# A nanobody against PTS ascorbate transporter subunit IIB

This site on PTS ascorbate transporter subunit IIB, from Bacillota, is mostly loop, with basic and acidic side chains, exposed backbone and a few hydrophobic residues. A binder has to cover the greasy parts while compensating polar groups for the water they lose. Every structure and outcome here is a computed prediction, not a laboratory measurement.

Target sequence: MSKRFRILTVCGVGQGSSLILRMYVEDVLKEMGAEAEVQVADVATAKSTPCDLVLASSHLMPNLSSIAVPVRPVKNFTDKAELREILEEFLKGDG

Starting nanobody: QVQLQESGGGLVQTGGSLRLSCKASGRTSSLAEMAWSRQAPGKQREFVASIIRKVSTTYYSGSVKGRFTVSRDNAKETVYLQMNDLKPEDSAVYYCAAAPVVLGTDNPDDYEYWGRGTQVTVSS

Backbone model:
């Protein structure tokens, strides 16, 4: 497929939380009717992986400062309202 | 309601350039993505290019990548398609399309709003 909006989810090393964040992001995307590819990455991988948006644990934000695309902190990985607000910034019109 | 109107089509020689415009009116702030598609006689409509309204992200079909550039002017509610190095295979009716959410598919039928189209003819 030649057309995909790409989202990376980045959490701390040794945590399963990037998979949890990916699952909740995918669920919110489905509820929005929006389409995007969601991939799990660590900090090092995120710096070398082409993407359009990075969602990361708040504590990792300093480690991701060199990334040229938008990076947004996520405080609670299971909070769909927080995730929806972030995703709507990029993937939905202002109504 | 959103209305889309294309302009800028015409006749051009192989290797030439054209710039298409698509002006949006109505509830344009509700749009997340605007796109160009095209349809040649006897062929299915195909995706050409798109742009996400709120960020710089653009997408291109393989057949036009490197030759065509999509851009926007939000103040004028207008999206452009700069077409360079035109080939006879690019001859088609070009349609502007838009959606209230970002779509991940190359399928042109997924866009909610459509313009009337503008003819582009590339001569040998």
């Amino acid at each position: 497929m030649s057309k995909r909006f790409r989202i990376l989810t980045v959490c701390g090393v040794g945590q399963g939380s990037s998979l949890i964040l990916r699952m909740y992001v995918e669920d919110v995307l489905k509820e929005m009717g929006a389409e995007a590819e969601v991939q799990v990455a660590d900090v090092a991988t995120a710096k070398s992986t082409p993407c359009d948006l990075v969602l990361a644990s708040s504590h990792l934000m300093p480690n991701l400062s060199s990334i040229a695309v938008p990076v947004r902190p996520v405080k609670n990985f299971t909070d769909k309202a927080e995730l929806r607000e972030i995703l709507e910034e990029f993937l939905k019109g202002d109504g | 309601q959103v209305q889309l109107q294309e302009s800028g089509g015409g006749l051009v020689q192989t290797g030439g350039s054209l710039r298409l415009s698509c002006k949006a009116s109505g509830r344009t702030s509700s749009l997340a993505e605007m796109a160009w598609s095209r349809q040649a006689p006897g062929k299915q409509r195909e995706f050409v290019a798109s742009i996400i309204r709120k960020v710089s992200t653009t997408y291109y079909s393989g057949s036009v990548k490197g030759r065509f550039t999509v851009s926007r002017d939000n103040a004028k509610e207008t999206v452009y398609l700069q077409m360079n190095d035109l080939k006879p295979e690019d001859s088609a009716v070009y349609y502007c399309a838009a959606a209230p959410v970002v779509l991940g598919t190359d399928n042109p039928d997924d866009y909610e709003y459509w313009g009337r189209g503008t003819q582009v003819t590339v001569s040998s």

Numbering is sequential along each chain, not by an antibody scheme. All changes are to the nanobody, and each design builds on the best so far, the incumbent.

## The phenylalanine patch and the N-terminal segment

We begin with Val55Met/Ala99Asn. In CDR2, Val55 rests on target Phe90, while Ala99 in CDR3 has no stable partner. Against the starting design, the pair wins on predicted binding, and it becomes the incumbent. Met55 reaches target Phe5 and Pro70 as well as Phe90, whereas Asn99 finds no partner. Fuller coverage of this hydrophobic patch plausibly helps, even though binder Glu33 and Leu103 lose their bonds to target Lys3.

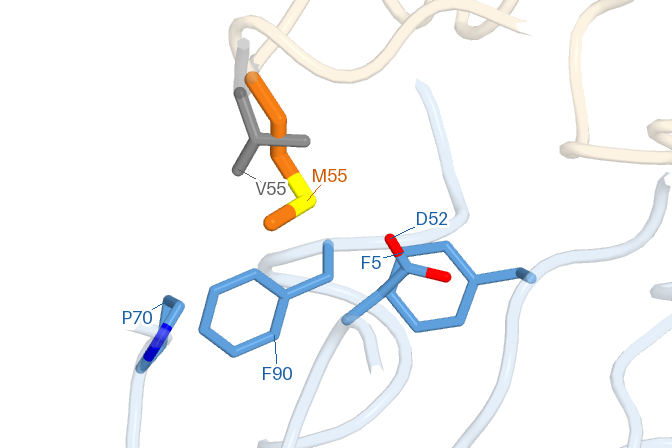
Val55Met beside target Phe5, Asp52, Pro70 and Phe90, with the old side chain gray, the new one orange and the target blue. Throughout, dashed lines are the polar contacts of just the one model drawn; the text counts only contacts that most of the models share.

Gly104Arg/Thr105Ile alters CDR3 residues that graze target Lys3 and, for Thr105, Arg4. Given these changes, the nanobody is predicted to bind worse, so the incumbent stays. Ile105 lies against Lys3, and Arg104 forms a salt bridge with target Glu35 but sits near Arg4. Repulsion between the arginines may outweigh the new bridge.

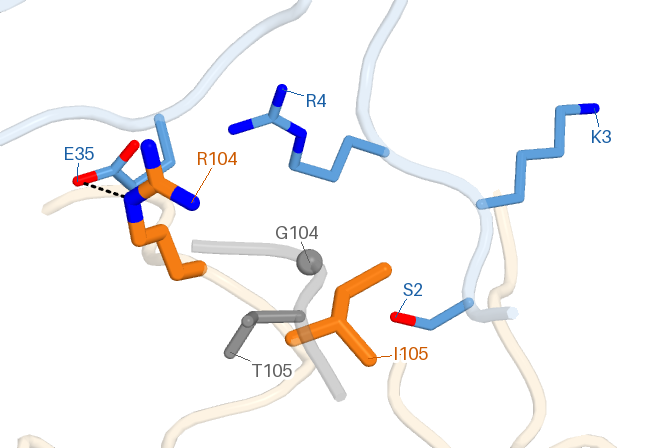
Gly104Arg/Thr105Ile near target Ser2, Lys3, Arg4 and Glu35.

Next is Tyr59Met/Asn107Phe. In CDR2, Tyr59 lies across target Lys3, Arg4 and Phe5, hydrogen-bonding to the Phe5 backbone and Asp52; Asn107 in CDR3 has no regular contact. This variant is predicted to bind far worse and is dropped. No reliable complex emerges. Methionine lacks tyrosine's ring and hydroxyl, a plausible cause, though Phe107 may contribute.

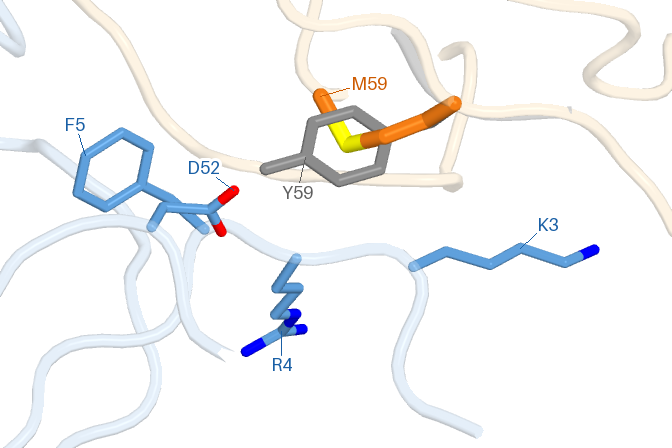
Tyr59Met overlaid on the incumbent's pose, with target Lys3, Arg4, Phe5 and Asp52.

Lys54Glu/Gly104Trp replaces a CDR2 lysine that salt-bridges target Asp94, touches Gly93 and bonds to the Lys92 backbone, plus the glycine grazing Lys3. The pair sharply reduces predicted binding and is discarded. The nanobody cannot be placed with confidence. Glutamate would face a like charge, and tryptophan may not fit.

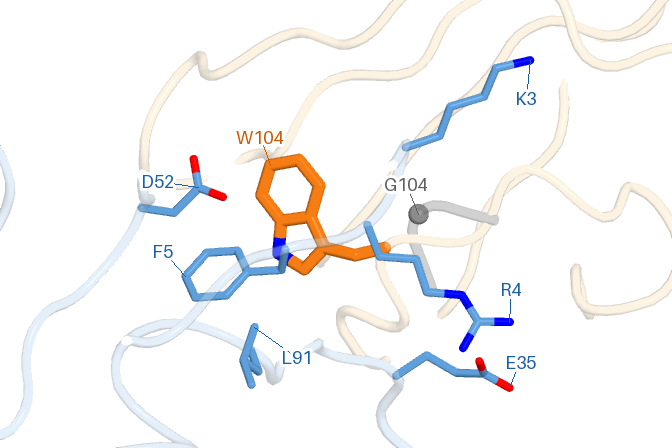
Gly104Trp on the incumbent's pose, near target Lys3, Arg4, Phe5 and Glu35.

## The C-terminal tail

In Ser30Leu/Ser56Pro, CDR1's Ser30 only brushes target Gly93, Asp94 and Gly95, and CDR2's Ser56 holds no lasting contact. The point about this pair is that it strengthens the modelled interaction, making it the incumbent. Leu30 settles against Gly95, while Pro56 stays out of contact. The proline might stiffen CDR2, but neither change can be credited alone.

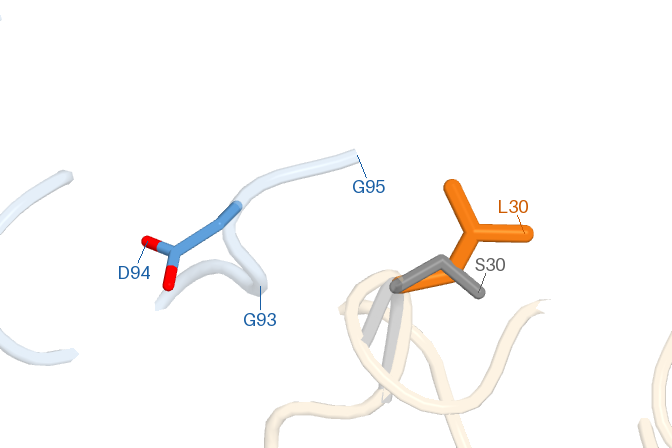
Ser30Leu beside target Gly93, Asp94 and Gly95.

Ser29Gly/Leu31Ile concerns CDR1, where Ser29 pairs backbone to backbone with target Asp94 and Gly95, and Leu31 skims Gly93. Against the incumbent, it ties on computed binding and is not adopted. Those contacts all persist, presumably because main-chain bonds need no particular side chain.

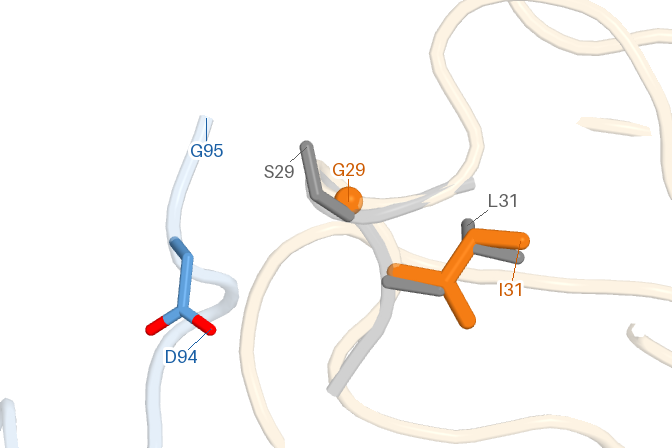
Ser29Gly/Leu31Ile with target Asp94 and Gly95.

Lys54Leu/Pro100Val exchanges the lysine bridging target Asp94 and a CDR3 proline whose backbone bonds to that of target Gly93. With these changes the nanobody is expected to bind far worse, and they are left behind. There is no dependable pose. Leucine cannot replace the lysine's polar bonds, though valine could also disturb CDR3.

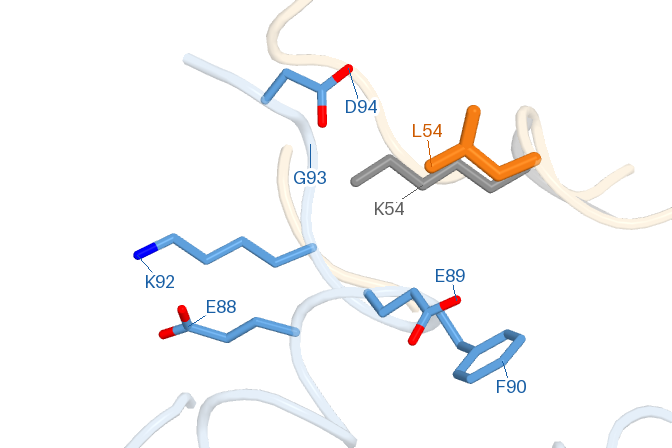
Lys54Leu laid onto the incumbent's pose, with target Lys92, Gly93 and Asp94.

Ser29Thr/Thr57Ile revisits the serine paired with the target's tail and changes CDR2's Thr57, which hydrogen-bonds to target Asp52. This variant's predicted binding is about the same, so the incumbent stands. Thr29 adds a bond to the Gly95 backbone, and Ile57 trades its hydrogen bond for packing on Phe5 and Asp52. Gains and losses may cancel.

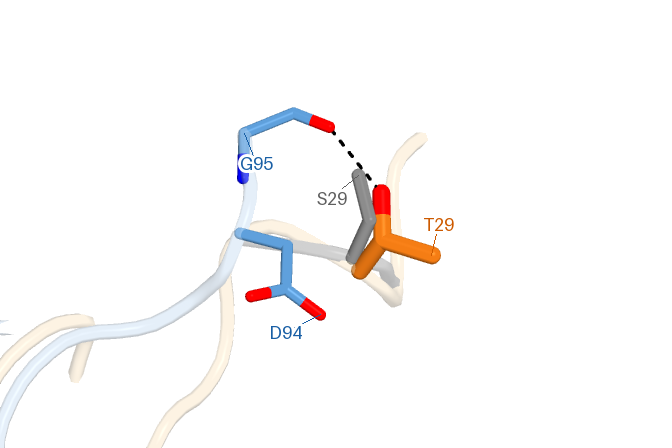
Ser29Thr next to target Asp94 and Gly95.

Leu30Ser/Pro100Arg removes the leucine on target Gly95 and the proline bonded to Gly93. The pair does not appreciably alter modelled binding and is not kept. Ser30 makes a backbone bond with target Asp94, and Arg100 preserves the one with Gly93. Neither original side chain appears essential.

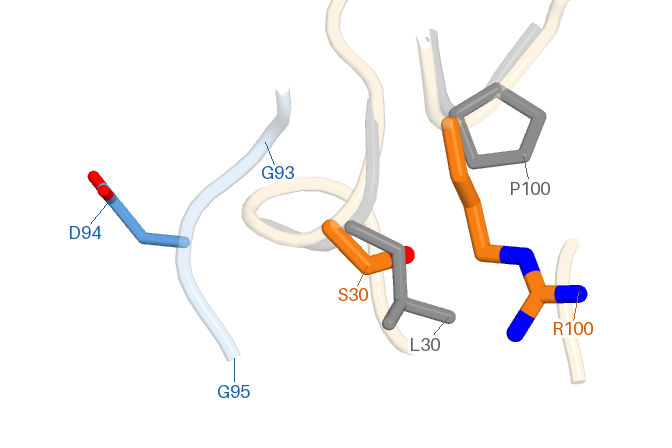
Leu30Ser/Pro100Arg along target Gly93, Asp94 and Gly95.

## The CDR2 face and its flanks

Met55Val/Pro100Arg pairs that same arginine with shortening the methionine that spans target Phe5, Pro70 and Phe90. Here the result is a weaker predicted interaction, and the incumbent remains. Val55 touches both phenylalanines but misses Pro70. Since Arg100 keeps its backbone bond and was tolerated before, the lost reach is the likelier cause.

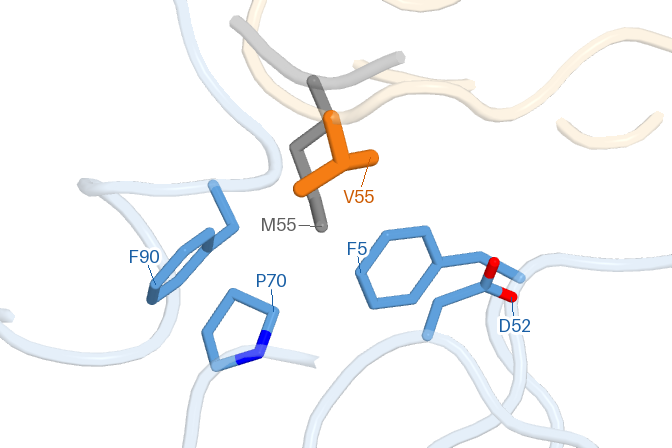
Met55Val with target Phe5, Asp52, Pro70 and Phe90.

Tyr59Val/Pro100Arg again includes the arginine, now replacing the tyrosine that covers target Lys3 and Arg4 and bonds to the Phe5 backbone. Against the incumbent, it loses heavily on predicted binding and is set aside. No convincing pose is found. Both tyrosine replacements end this way, which suggests that its ring, hydroxyl or both are needed.

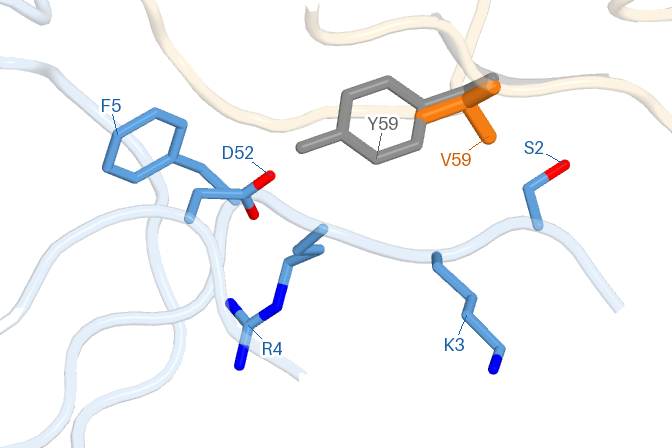
Tyr59Val superposed on the incumbent's pose, with target Lys3, Arg4, Phe5 and Asp52.

Ser29Leu/Leu30Asp changes the CDR1 residues bonded to target Asp94 and Gly95 and resting on Gly95, respectively. So altered, the nanobody is expected to bind no differently, and the incumbent is retained. Leu29 keeps both backbone bonds, while Asp30 only skims target Gly93 and Gly95. Again, the main chain seems to do the work.

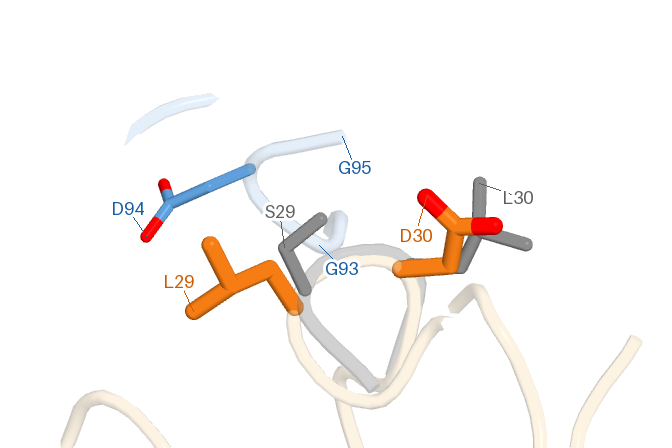
Ser29Leu/Leu30Asp beside target Gly93, Asp94 and Gly95.

In Ile52Met/Pro108Val, CDR2's Ile52 sits against target Phe5, and CDR3's Pro108 has no consistent partner. This variant is predicted to bind better and takes over as incumbent. Met52 still meets Phe5, Val108 makes no steady contact, and binder Lys54 gains bonds to the backbone of target Glu88 and Glu89. A subtle reseating of CDR2 could explain the gain, though either change might be responsible.

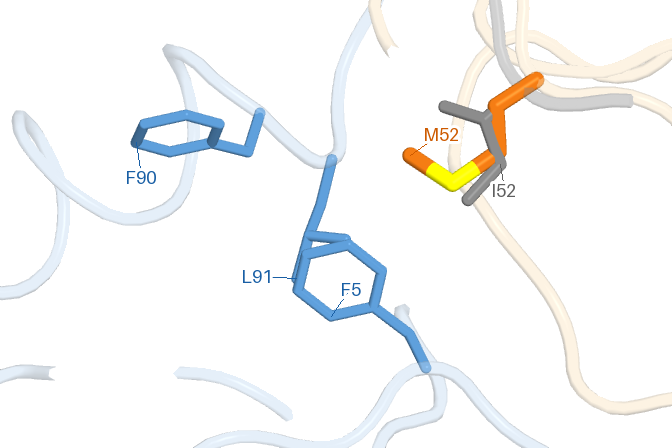
Ile52Met near target Phe5, Phe90 and Leu91.

## The polar rim

Leu30Ile/Leu103Gln alters the leucine on target Gly95 and a CDR3 leucine grazing target Gly33 and Glu35. The pair reduces computed binding and is not carried forward. Ile30 and Gln103 bond to the backbone of Asp94 and Gly33, respectively, but binder Ser29 loses its bonds to Gly95. That loss may matter, although the two changes cannot be separated.

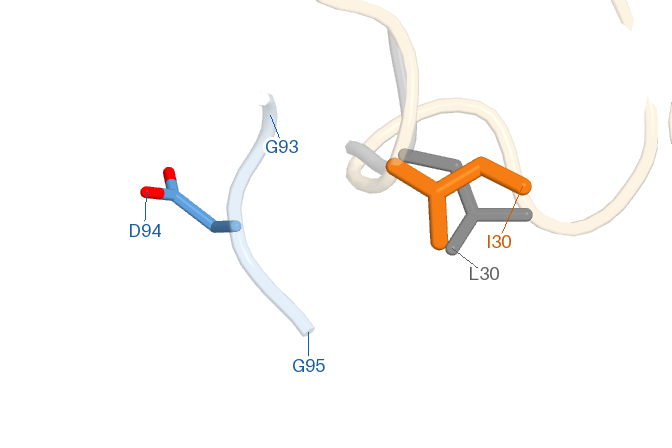
Leu30Ile with target Gly93, Asp94 and Gly95.

Consider Lys54His/Thr105Ser. Lys54 now bonds to the backbone of target Glu88, Glu89 and Lys92 while bridging Asp94, and Thr105 packs against and hydrogen-bonds to target Lys3. The pair greatly weakens the predicted interaction and is dropped. No trustworthy pose remains. Histidine is shorter and mostly neutral, probably a poor substitute among these oxygens.

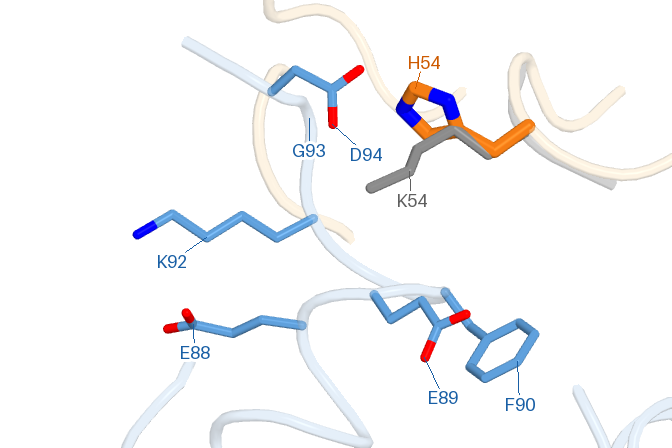
Lys54His placed on the incumbent's pose, with target Glu88, Glu89, Lys92 and Asp94.

Lys54Pro/Leu103Ile changes that same lysine and the leucine skimming target Gly33 and Glu35. Against the incumbent, it loses badly on modelled binding and is rejected. The pose is again uncertain. Proline offers neither charge nor a hydrogen-bond donor. Every Lys54 replacement comes with a second change, but their shared collapse implicates the lysine.

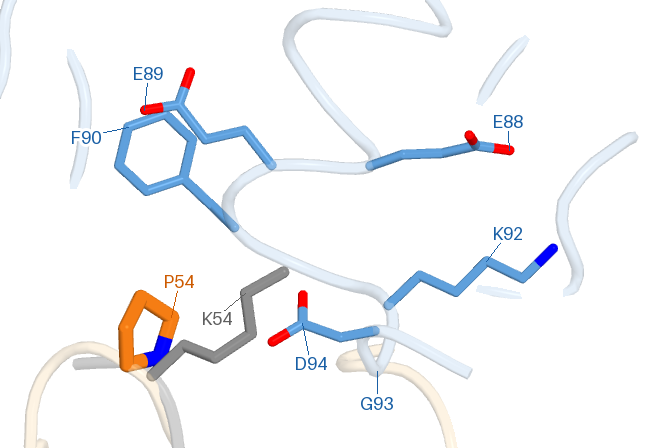
Lys54Pro overlaid on the incumbent's pose, with target Glu88, Glu89, Lys92 and Asp94.

## What this target wants

The best design carries Ser30Leu/Ile52Met/Val55Met/Ser56Pro/Ala99Asn/Pro108Val. It has a confidently modelled interface and is predicted to bind far better than the start.

Its sequence: QVQLQESGGGLVQTGGSLRLSCKASGRTSLLAEMAWSRQAPGKQREFVASIMRKMPTTYYSGSVKGRFTVSRDNAKETVYLQMNDLKPEDSAVYYCAANPVVLGTDNVDDYEYWGRGTQVTVSS

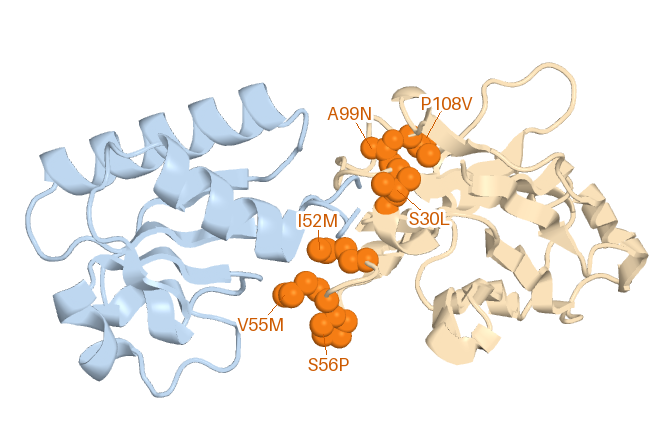
The final complex, with the target pale blue, the nanobody pale orange and side chains that differ from the start as orange spheres.

The predictions favor an interface centred on CDR2. Binder position 54 wants lysine, a long cationic donor for target Asp94 and the nearby backbone oxygens. Position 59 wants tyrosine against target Lys3, Arg4 and Phe5. Position 55 favors a long, flexible hydrophobe spanning target Phe5, Pro70 and Phe90, with another hydrophobe at 52 on Phe5.

Around this core, binder residues 29, 100, 102 and 105 make main-chain bonds, and side chains at 29, 30 and 100 have some latitude. The predictions argue against replacing Lys54 or Tyr59, shortening Met55 and, more tentatively, putting bulk or positive charge at 104, close to target Lys3 and Arg4.